An arginine on a helix of bacterial hypoxanthine phosphoribosyltransferase marks one end of the binding site, where both helices of a 66-residue minibinder meet it. From there the site runs across a hydrophobic patch to strands and loops edged with polar residues.

The target sequence is: MSENKRVSYNGLTFKPFIEASAIAQRVDDIAATMSSDYNGLRPLVICVLNGAAVFAVDMFRRLSIDAEITFIRLKSYEGTSSTGVVKQVVGLSEDIAGRDIIVVEDIIDTGTTISRLIDDLKAMNPASVKVATLLYKPEACRHDINPEYVGFTIPNKFIIGYGLDIDGLARNLPDIWVVDPQSCPDA

The starting binder is: SEAEREYRRKERELAQALADFLREMDAVFAREGDADFEERFQAVFRKYQGIFMALAKWFREYRERQ

This is the structural model for those sequences.
């Protein structure tokens, strides 16, 4: 992928960051490690929609063990008044009691969303809960999150591609792209 | 090779299924308030869970033949 290539969306310009071949190799490695770690078990992969769908399915199809996949969406908590016990998980229909759970995210930055999701899942008495994330921004993280499977550790920058979007666009890009600092208003 | 062409064809099928899945789920959530929301969510979920499980099985069998 050429360092001089650029793509533009919503007034921002993006430059190449992580090639599709590097992503494929890392996803291969994660799937192999996960298959070894869960050998003899039947984990339930919980994909957090929408951004993680590409990574989750791409990883899932590489597993060499029996596994199941399901999908949830998290309701935004921002701007919502307190209403008591409010479930943020939408779409979880399966009984997860006694199951080995792998939560799959596209990116963990502040850790707020995944930290709460982990707490909610643990309250349902699974056998285990572990986290797989394609991207991890440790500089942005505000929680003690220790994902068991990390694709790439990246700086705190805005990125698109391989399921990650800008206003619904760019999810289908095979590579991961980072915002060009020269195109940012504050750059 | 013919095996490589078949593999790439299956990868394209997967990419299309992912695109279709995300489009259909967006449509489900666009009408979250409808009385049949849970039914529509479960229908899309079951359809694509089955498709992804079948594709994953195909890829596992392909690797075992290699």
């Amino acid at each position: 992928m050429s360092e001089n290539k650029r793509v533009s969306y919503n007034g921002l310009t993006f430059k190449p960051f992580i090639e599709a071949s590097a992503i494929a190799q890392r996803v291969d490695d994660i799937a192999a490690t996960m298959s070894s770690d869960y050998n003899g078990l039947r984990p339930l992969v919980i994909c957090v929609l929408n951004g993680a769908a590409v990574f989750a399915v791409d990883m899932f199809r590489r597993l060499s063990i029996d596994a199941e996949i399901t999908f949830i969406r998290l309701k935004s908590y921002e701007g919502t008044s307190s209403t008591g016990v409010v479930k943020q998980v939408v779409g979880l229909s399966e009984d997860i009691a006694g199951r080995d759970i792998i939560v799959v995210e596209d990116i963990i930055d502040t850790g707020t969303t995944i930290s709460r999701l982990i707490d909610d899942l643990k309250a349902m008495n699974p056998a285990s809960v572990k986290v797989a994330t394609l991207l991890y921004k440790p500089e942005a993280c505000r929680h003690d999150i220790n994902p068991e499977y990390v694709g790439f550790t990246i700086p705190n920058k805005f990125i698109i591609g391989y399921g990650l979007d800008i206003d619904g666009l760019a999810r289908n890009l095979p590579d991961i792209w980072v915002v060009d600092p020269q195109s940012c208003p504050d750059a | 090779s013919e095996a490589e062409r078949e593999y790439r064809r299956k990868e394209r099928e997967l990419a299309q299924a992912l695109a279709d899945f995300l489009r259909e789920m967006d449509a489900v959530f666009a009408r979250e308030g409808d009385a049949d929301f849970e039914e529509r969510f479960q229908a899309v979920f079951r359809k694509y869970q089955g498709i992804f499980m079948a594709l994953a099985k195909w890829f596992r069998e392909y690797r075992e033949r290699q």

All structures and binding effects described here are predicted by computation, and none is measured in a laboratory.

In the starting model, binder Tyr7, Glu11, Leu14, Ala56 and Phe59 surround that arginine, target Arg61. Leucines and phenylalanines along the binder cover target Leu49, Ala53, Val57 and Phe71. Each step is made on the working design, the best so far, and compared with it. Swaps are carried forward only when the variant ranks higher.

The first step swaps leucine 22 to serine and phenylalanine 52 to isoleucine, and the variant ranks far lower. On the binder's first helix, Ser22 gains a backbone hydrogen bond to target Asn50 but leaves target Ala53. On the second, Ile52 still touches target Val57 but falls short of Phe71. Reduced hydrophobic cover is a likely cause, though neither swap is tested alone.

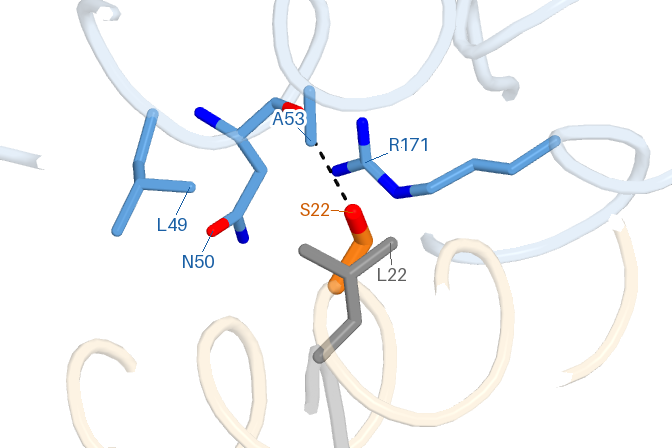
Leucine 22 to serine, with the old side chain gray, the new one orange, and target Leu49, Asn50, Ala53 and Arg171 blue. Here and below, any dashes link polar atoms that lie close in one sampled model; only those that persist from model to model count as bonds in the text.

Swapping glutamate 11 to leucine and arginine 60 to glutamate is computed to be strongly unfavorable. The original residues form salt bridges with target Arg61 and Asp66, respectively. The variant cannot be placed reliably, so its contacts are unknown. Removing a charge partner of target Arg61 while setting an acid beside Asp66 plausibly disrupts this end of the interface.

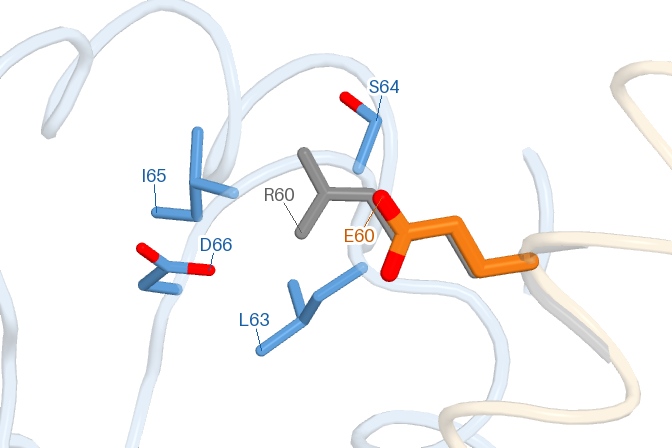
Arginine 60 to glutamate, laid onto the earlier pose beside target Leu63, Ser64, Ile65 and Asp66.

With leucine 14 to phenylalanine and phenylalanine 41 to histidine, the design ranks much lower. Binder Phe14 still lies against target Val57 and Arg61, and the more polar His41 against target Gly91. Elsewhere, hydrogen bonds to target Arg61 and Ser64 disappear. These contacts do not show which swap is responsible.

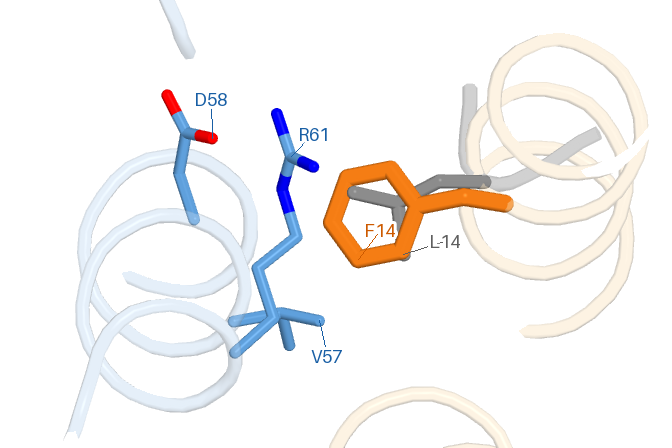
Leucine 14 to phenylalanine, near target Val57, Asp58 and Arg61.

The single swap of phenylalanine 59 to leucine also ranks far lower. The original ring, near the end of the second helix, rests against target Arg61, and without it the model finds no dependable binding arrangement. An aromatic face can interact with arginine's flat, charged group in a way that leucine cannot, which may explain the loss.

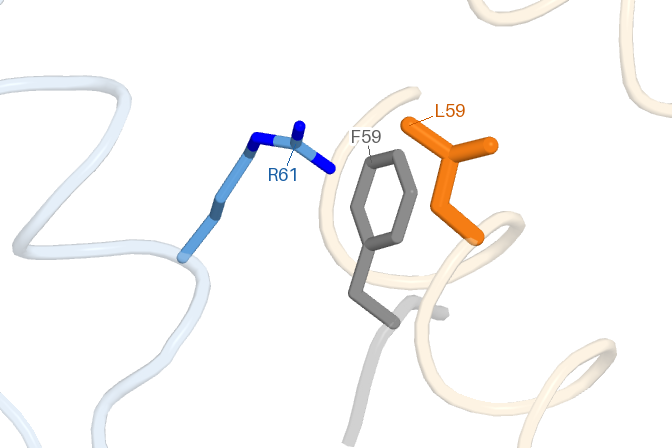
Phenylalanine 59 to leucine, beside target Arg61.

Swapping phenylalanine 37 to tyrosine and glutamine 49 to arginine is computed to be favorable, and both enter the working design. At the start of the second helix, Tyr37 keeps the contact with target Val90 and adds Lys75. Binder Arg49 only grazes target Ile69, whose backbone the glutamine hydrogen-bonds to. Binder Phe29 and Phe41 also gain contact with target Leu49, so the benefit may come from a closer fit nearby. This step does not separate the two swaps.

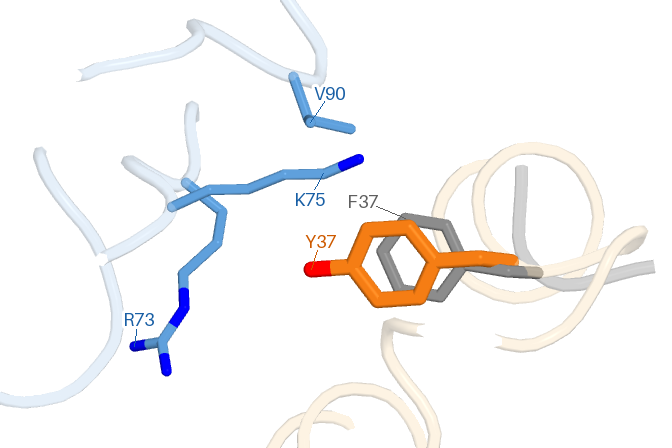
Phenylalanine 37 to tyrosine, with the old binder laid onto the new pose near target Arg73, Lys75 and Val90.

A variant with leucine 18 to phenylalanine and phenylalanine 45 to arginine ranks far below the new working design. Binder Phe18 touches target Ala53 as well as Val54 and Val57. Binder Arg45 stays against target Phe71 and adds hydrogen bonds to Thr70, Gly91 and Ser93 and a salt bridge with Glu94. These gains may fail to repay the cost of partly burying a charge, or the larger ring at position 18 may crowd the target helix.

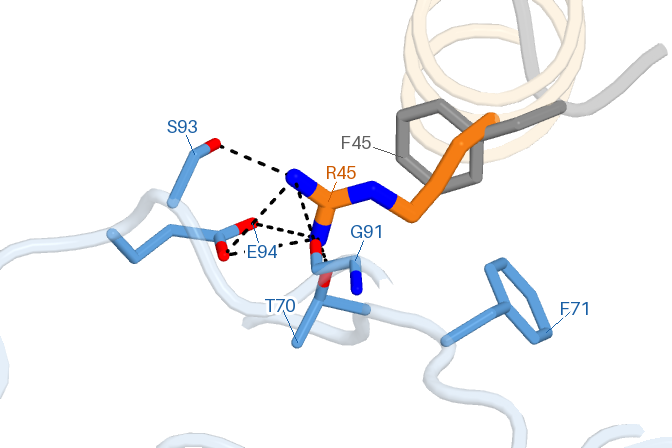
Phenylalanine 45 to arginine, among target Thr70, Phe71, Gly91, Ser93 and Glu94.

Leucine 18 to isoleucine, paired with alanine 56 to leucine, is computed to be highly unfavorable. Each keeps its target neighbors: Val54 and Val57 for position 18, Phe60 and Arg61 for position 56. However, binder Phe52 loses target Val57, and binder Met53 loses target Phe60. Extra bulk at 56 may hold the second helix away from the surface, although the altered branching at 18 could contribute.

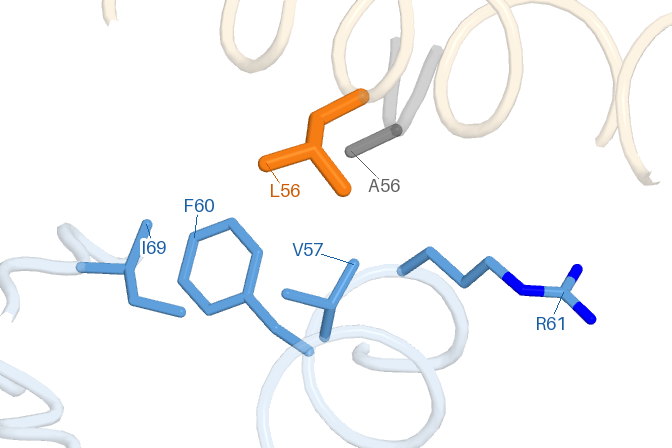
Alanine 56 to leucine, facing target Val57, Phe60, Arg61 and Ile69.

The next step, methionine 25 to serine with phenylalanine 29 to isoleucine, leaves the ranking about unchanged. Late in the first helix, Ser25 trades packing against target Leu49 for a hydrogen bond to Asn50. Binder Ile29 retains target Arg73 but gives up Leu49 and Asn50. New contacts along the second helix may offset the lost packing.

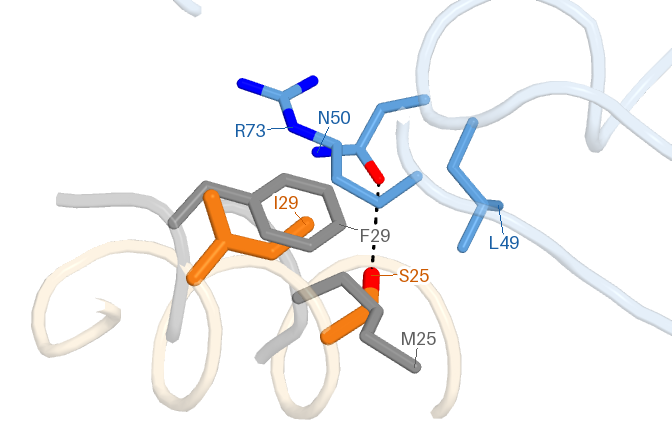
Methionine 25 to serine and phenylalanine 29 to isoleucine, near target Leu49, Asn50 and Arg73.

Alanine 35 to glutamate is computed to be neutral. This position lies in the loop joining the binder's helices, and neither side chain makes lasting contact with the target, so the added charge probably faces solvent.

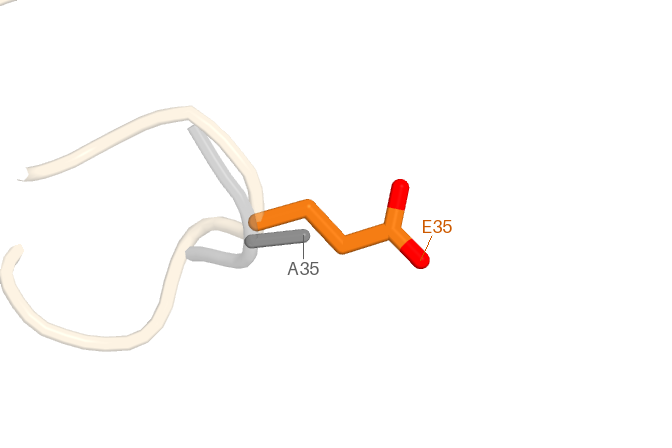
Alanine 35 to glutamate, with no target residue close enough to be drawn.

Combining methionine 53 to valine with alanine 56 to aspartate gives a variant that ranks far lower. In the working design, both positions lie against target Phe60, and binder Ala56 also meets target Arg61. The variant's placement is too uncertain to assign new contacts. Aspartate might pair with the arginine, but it would also press a charge against a nonpolar ring. Valine is shorter than methionine and less suited to a helix, so either swap could be at fault.

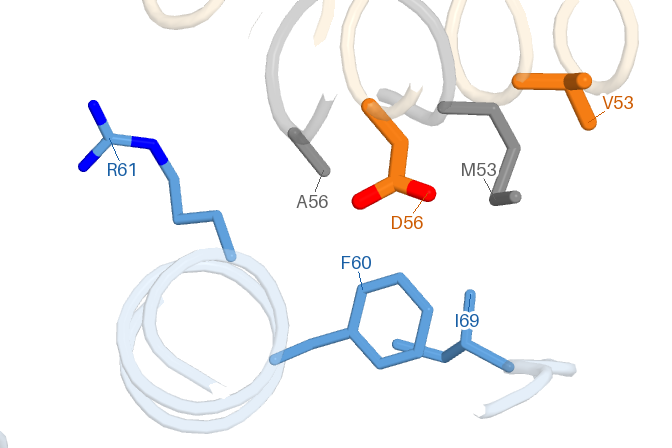
Alanine 56 to aspartate and methionine 53 to valine, near target Phe60, Arg61 and Ile69.

With phenylalanine 45 to valine, the variant ranks higher, and the valine joins the working design. The smaller side chain keeps contact with target Phe71 and releases Thr70. Meanwhile, binder Gln42 gains a hydrogen bond to target Ser93 and binder Glu32 reaches target Lys75, although a hydrogen bond to target Ser64 is lost. A compact nonpolar group may let this part of the second helix settle more comfortably against the target strand.

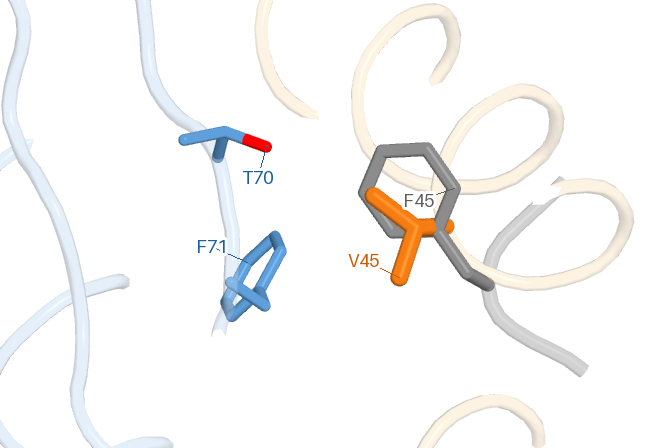
Phenylalanine 45 to valine, beside target Thr70 and Phe71.

Leucine 14 to phenylalanine, now made alone, ranks about level with the working design. The ring covers target Val57 and Arg61 as the leucine does, while binder Tyr7, Leu18 and Leu22 each give up a contact at no evident cost. This tolerance suggests that histidine at 41 accounts for the large drop when the two are paired. The inference is indirect, because the working design differs between the two steps.

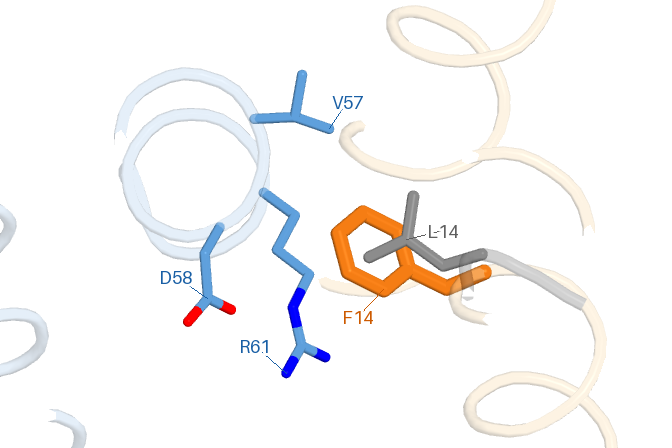
Leucine 14 to phenylalanine as a single swap, with target Val57, Asp58 and Arg61.

Swapping methionine 25 to leucine has little computed effect. Both hydrophobic side chains rest on target Leu49. Binder Arg49 gains a hydrogen bond to target Thr70, while some packing against target Leu49, Asn50 and Ser93 is lost elsewhere. Together with the serine variant, this suggests that position 25 accepts quite different side chains.

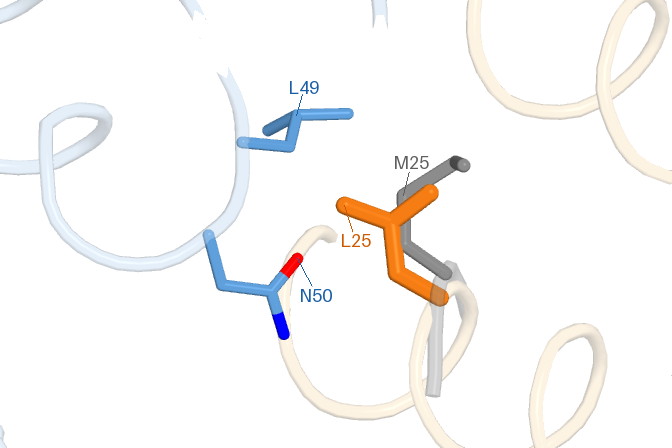
Methionine 25 to leucine, next to target Leu49 and Asn50.

Glutamine 42 to methionine, together with glycine 50 to proline, is computed to be neither favorable nor unfavorable. Binder Met42 stays against target Gly91 but lacks the glutamine's hydrogen bonds to Gly91 and Ser93. A new contact between binder Glu38 and target Val90 may compensate. Position 50 has no lasting contact with the target before or after the swap. Proline usually strains a helix, and the contacts do not explain why it is tolerated here.

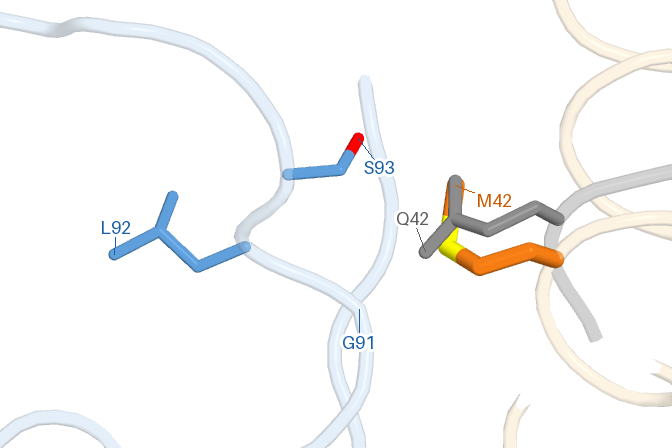
Glutamine 42 to methionine, beside target Gly91, Leu92 and Ser93.

When glutamine 42 to methionine is paired with arginine 49 to glutamine, the ranking again holds steady. Binder Met42 touches only target Gly91, as before. In the current working design, binder Arg49 forms salt bridges with target Glu68 and Glu94, and the restored glutamine gives these up while keeping the hydrogen bond to the backbone of target Ile69. The salt bridges thus appear to add little, perhaps because they are exposed to water. This hints that Tyr37 contributes more than Arg49 to their joint gain, though the tyrosine is not tested alone.

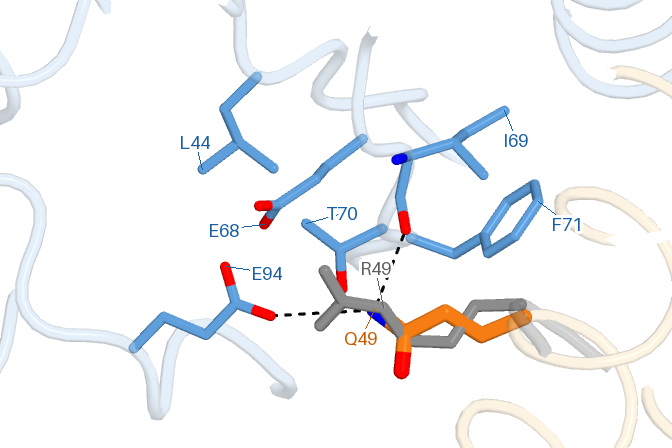
Arginine 49 to glutamine, among target Leu44, Glu68, Ile69, Thr70, Phe71 and Glu94.

A step with only glutamine 42 to threonine ranks about the same as the working design. The shorter side chain just brushes target Ser93 and makes neither of the glutamine's hydrogen bonds. Farther along the helix, binder Ala56 loses contact with target Arg61. As with methionine, the result suggests that hydrogen bonds from position 42 to this target loop are dispensable.

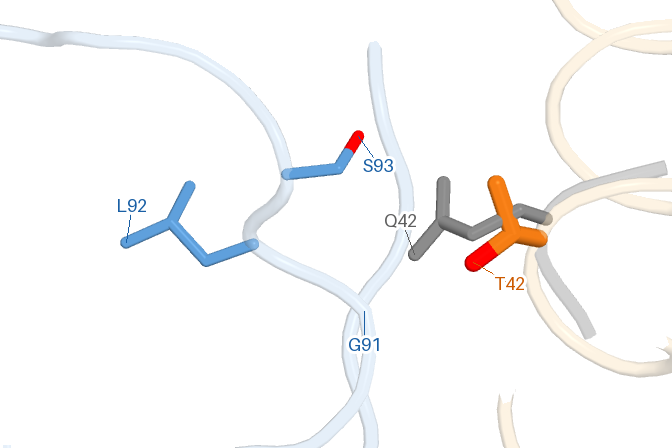
Glutamine 42 to threonine, facing target Gly91, Leu92 and Ser93.

Arginine 60 to asparagine is likewise computed to be neutral. Near the end of the second helix, Asn60 still touches target Ser64 but loses the contacts with Ile65 and the salt bridge with Asp66. A positive charge therefore seems unnecessary here. The earlier drop with glutamate at this position more likely reflects repulsion from target Asp66, the accompanying loss of binder Glu11, or both.

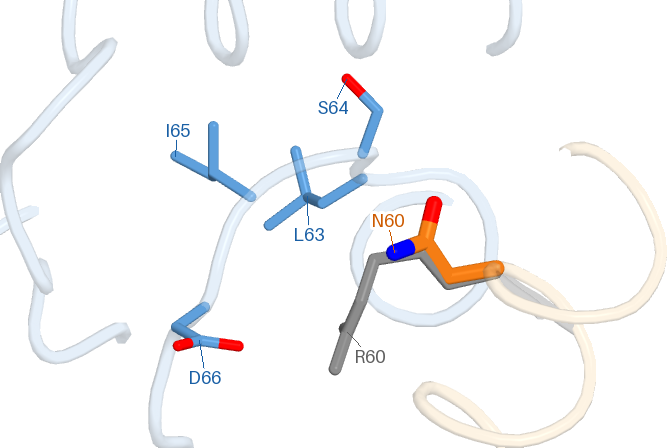
Arginine 60 to asparagine, near target Leu63, Ser64, Ile65 and Asp66.

With phenylalanine 21 to tryptophan, the design ranks lower. The larger ring keeps target Leu49 and Phe71 and reaches Ala53 as well. Along the same helix, however, binder Leu14, Leu18 and Leu22 lose contact with target Val57, Ala53 and Asn50, respectively. Tryptophan may be too bulky for this spot, lifting its neighbors away from the hydrophobic patch.

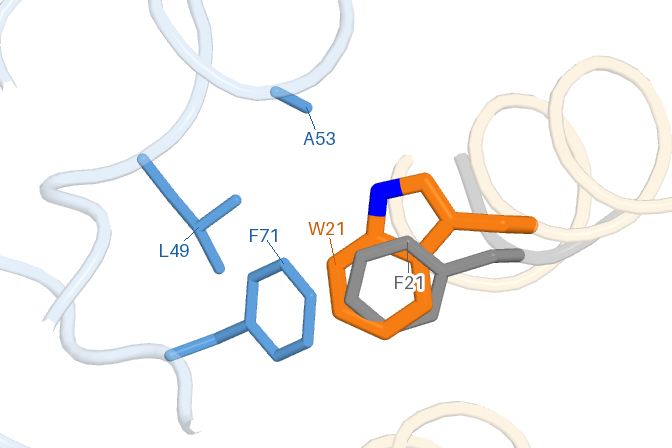
Phenylalanine 21 to tryptophan, against target Leu49, Ala53 and Phe71.

The best design overall carries phenylalanine 37 to tyrosine, phenylalanine 45 to valine and glutamine 49 to arginine. It ranks far higher than the starting binder, and its interface is predicted with confidence.

Its sequence is: SEAEREYRRKERELAQALADFLREMDAVFAREGDADYEERFQAVVRKYRGIFMALAKWFREYRERQ

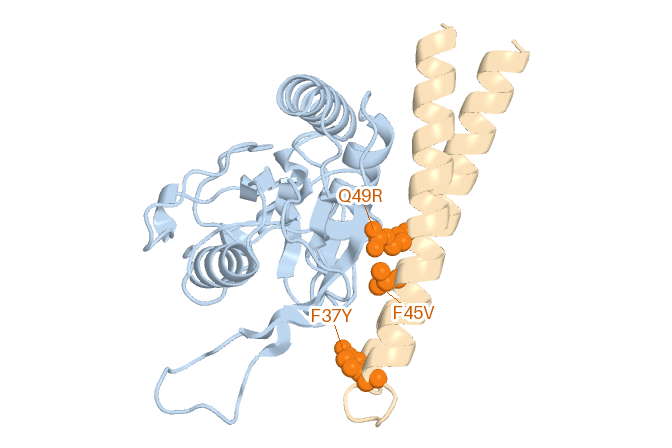
The whole final complex, with the target pale blue, the binder pale orange, and binder Tyr37, Val45 and Arg49 as orange spheres.

Against this target, the predictions favor a closely fitted hydrophobic face and a well-covered target Arg61. At that arginine, the clearest preference is for an aromatic ring at binder position 59, with Glu11 supplying a salt bridge and either leucine or phenylalanine serving at 14. Binder Leu18, Phe21, Leu22 and Phe52 cover the patch around target Leu49, Ala53, Val57 and Phe71, while binder Met53 and the small Ala56 lie against target Phe60. Toward the target strands, the favored binder residues are a compact valine at 45 and, on less direct evidence, phenylalanine at 41 and tyrosine at 37. Binder positions 25, 29, 35, 42, 49 and 50 tolerate the swaps tried, and 60 accepts a neutral polar residue.

The predictions disfavor leucine at 59 and tryptophan at 21. On the evidence of paired swaps, they also favor avoiding bulk or charge at 56, reshaping Leu18, shrinking the side chains at 22, 52 or 53, placing polar or charged groups at 41 or 45, and removing the acid at 11 while adding one at 60.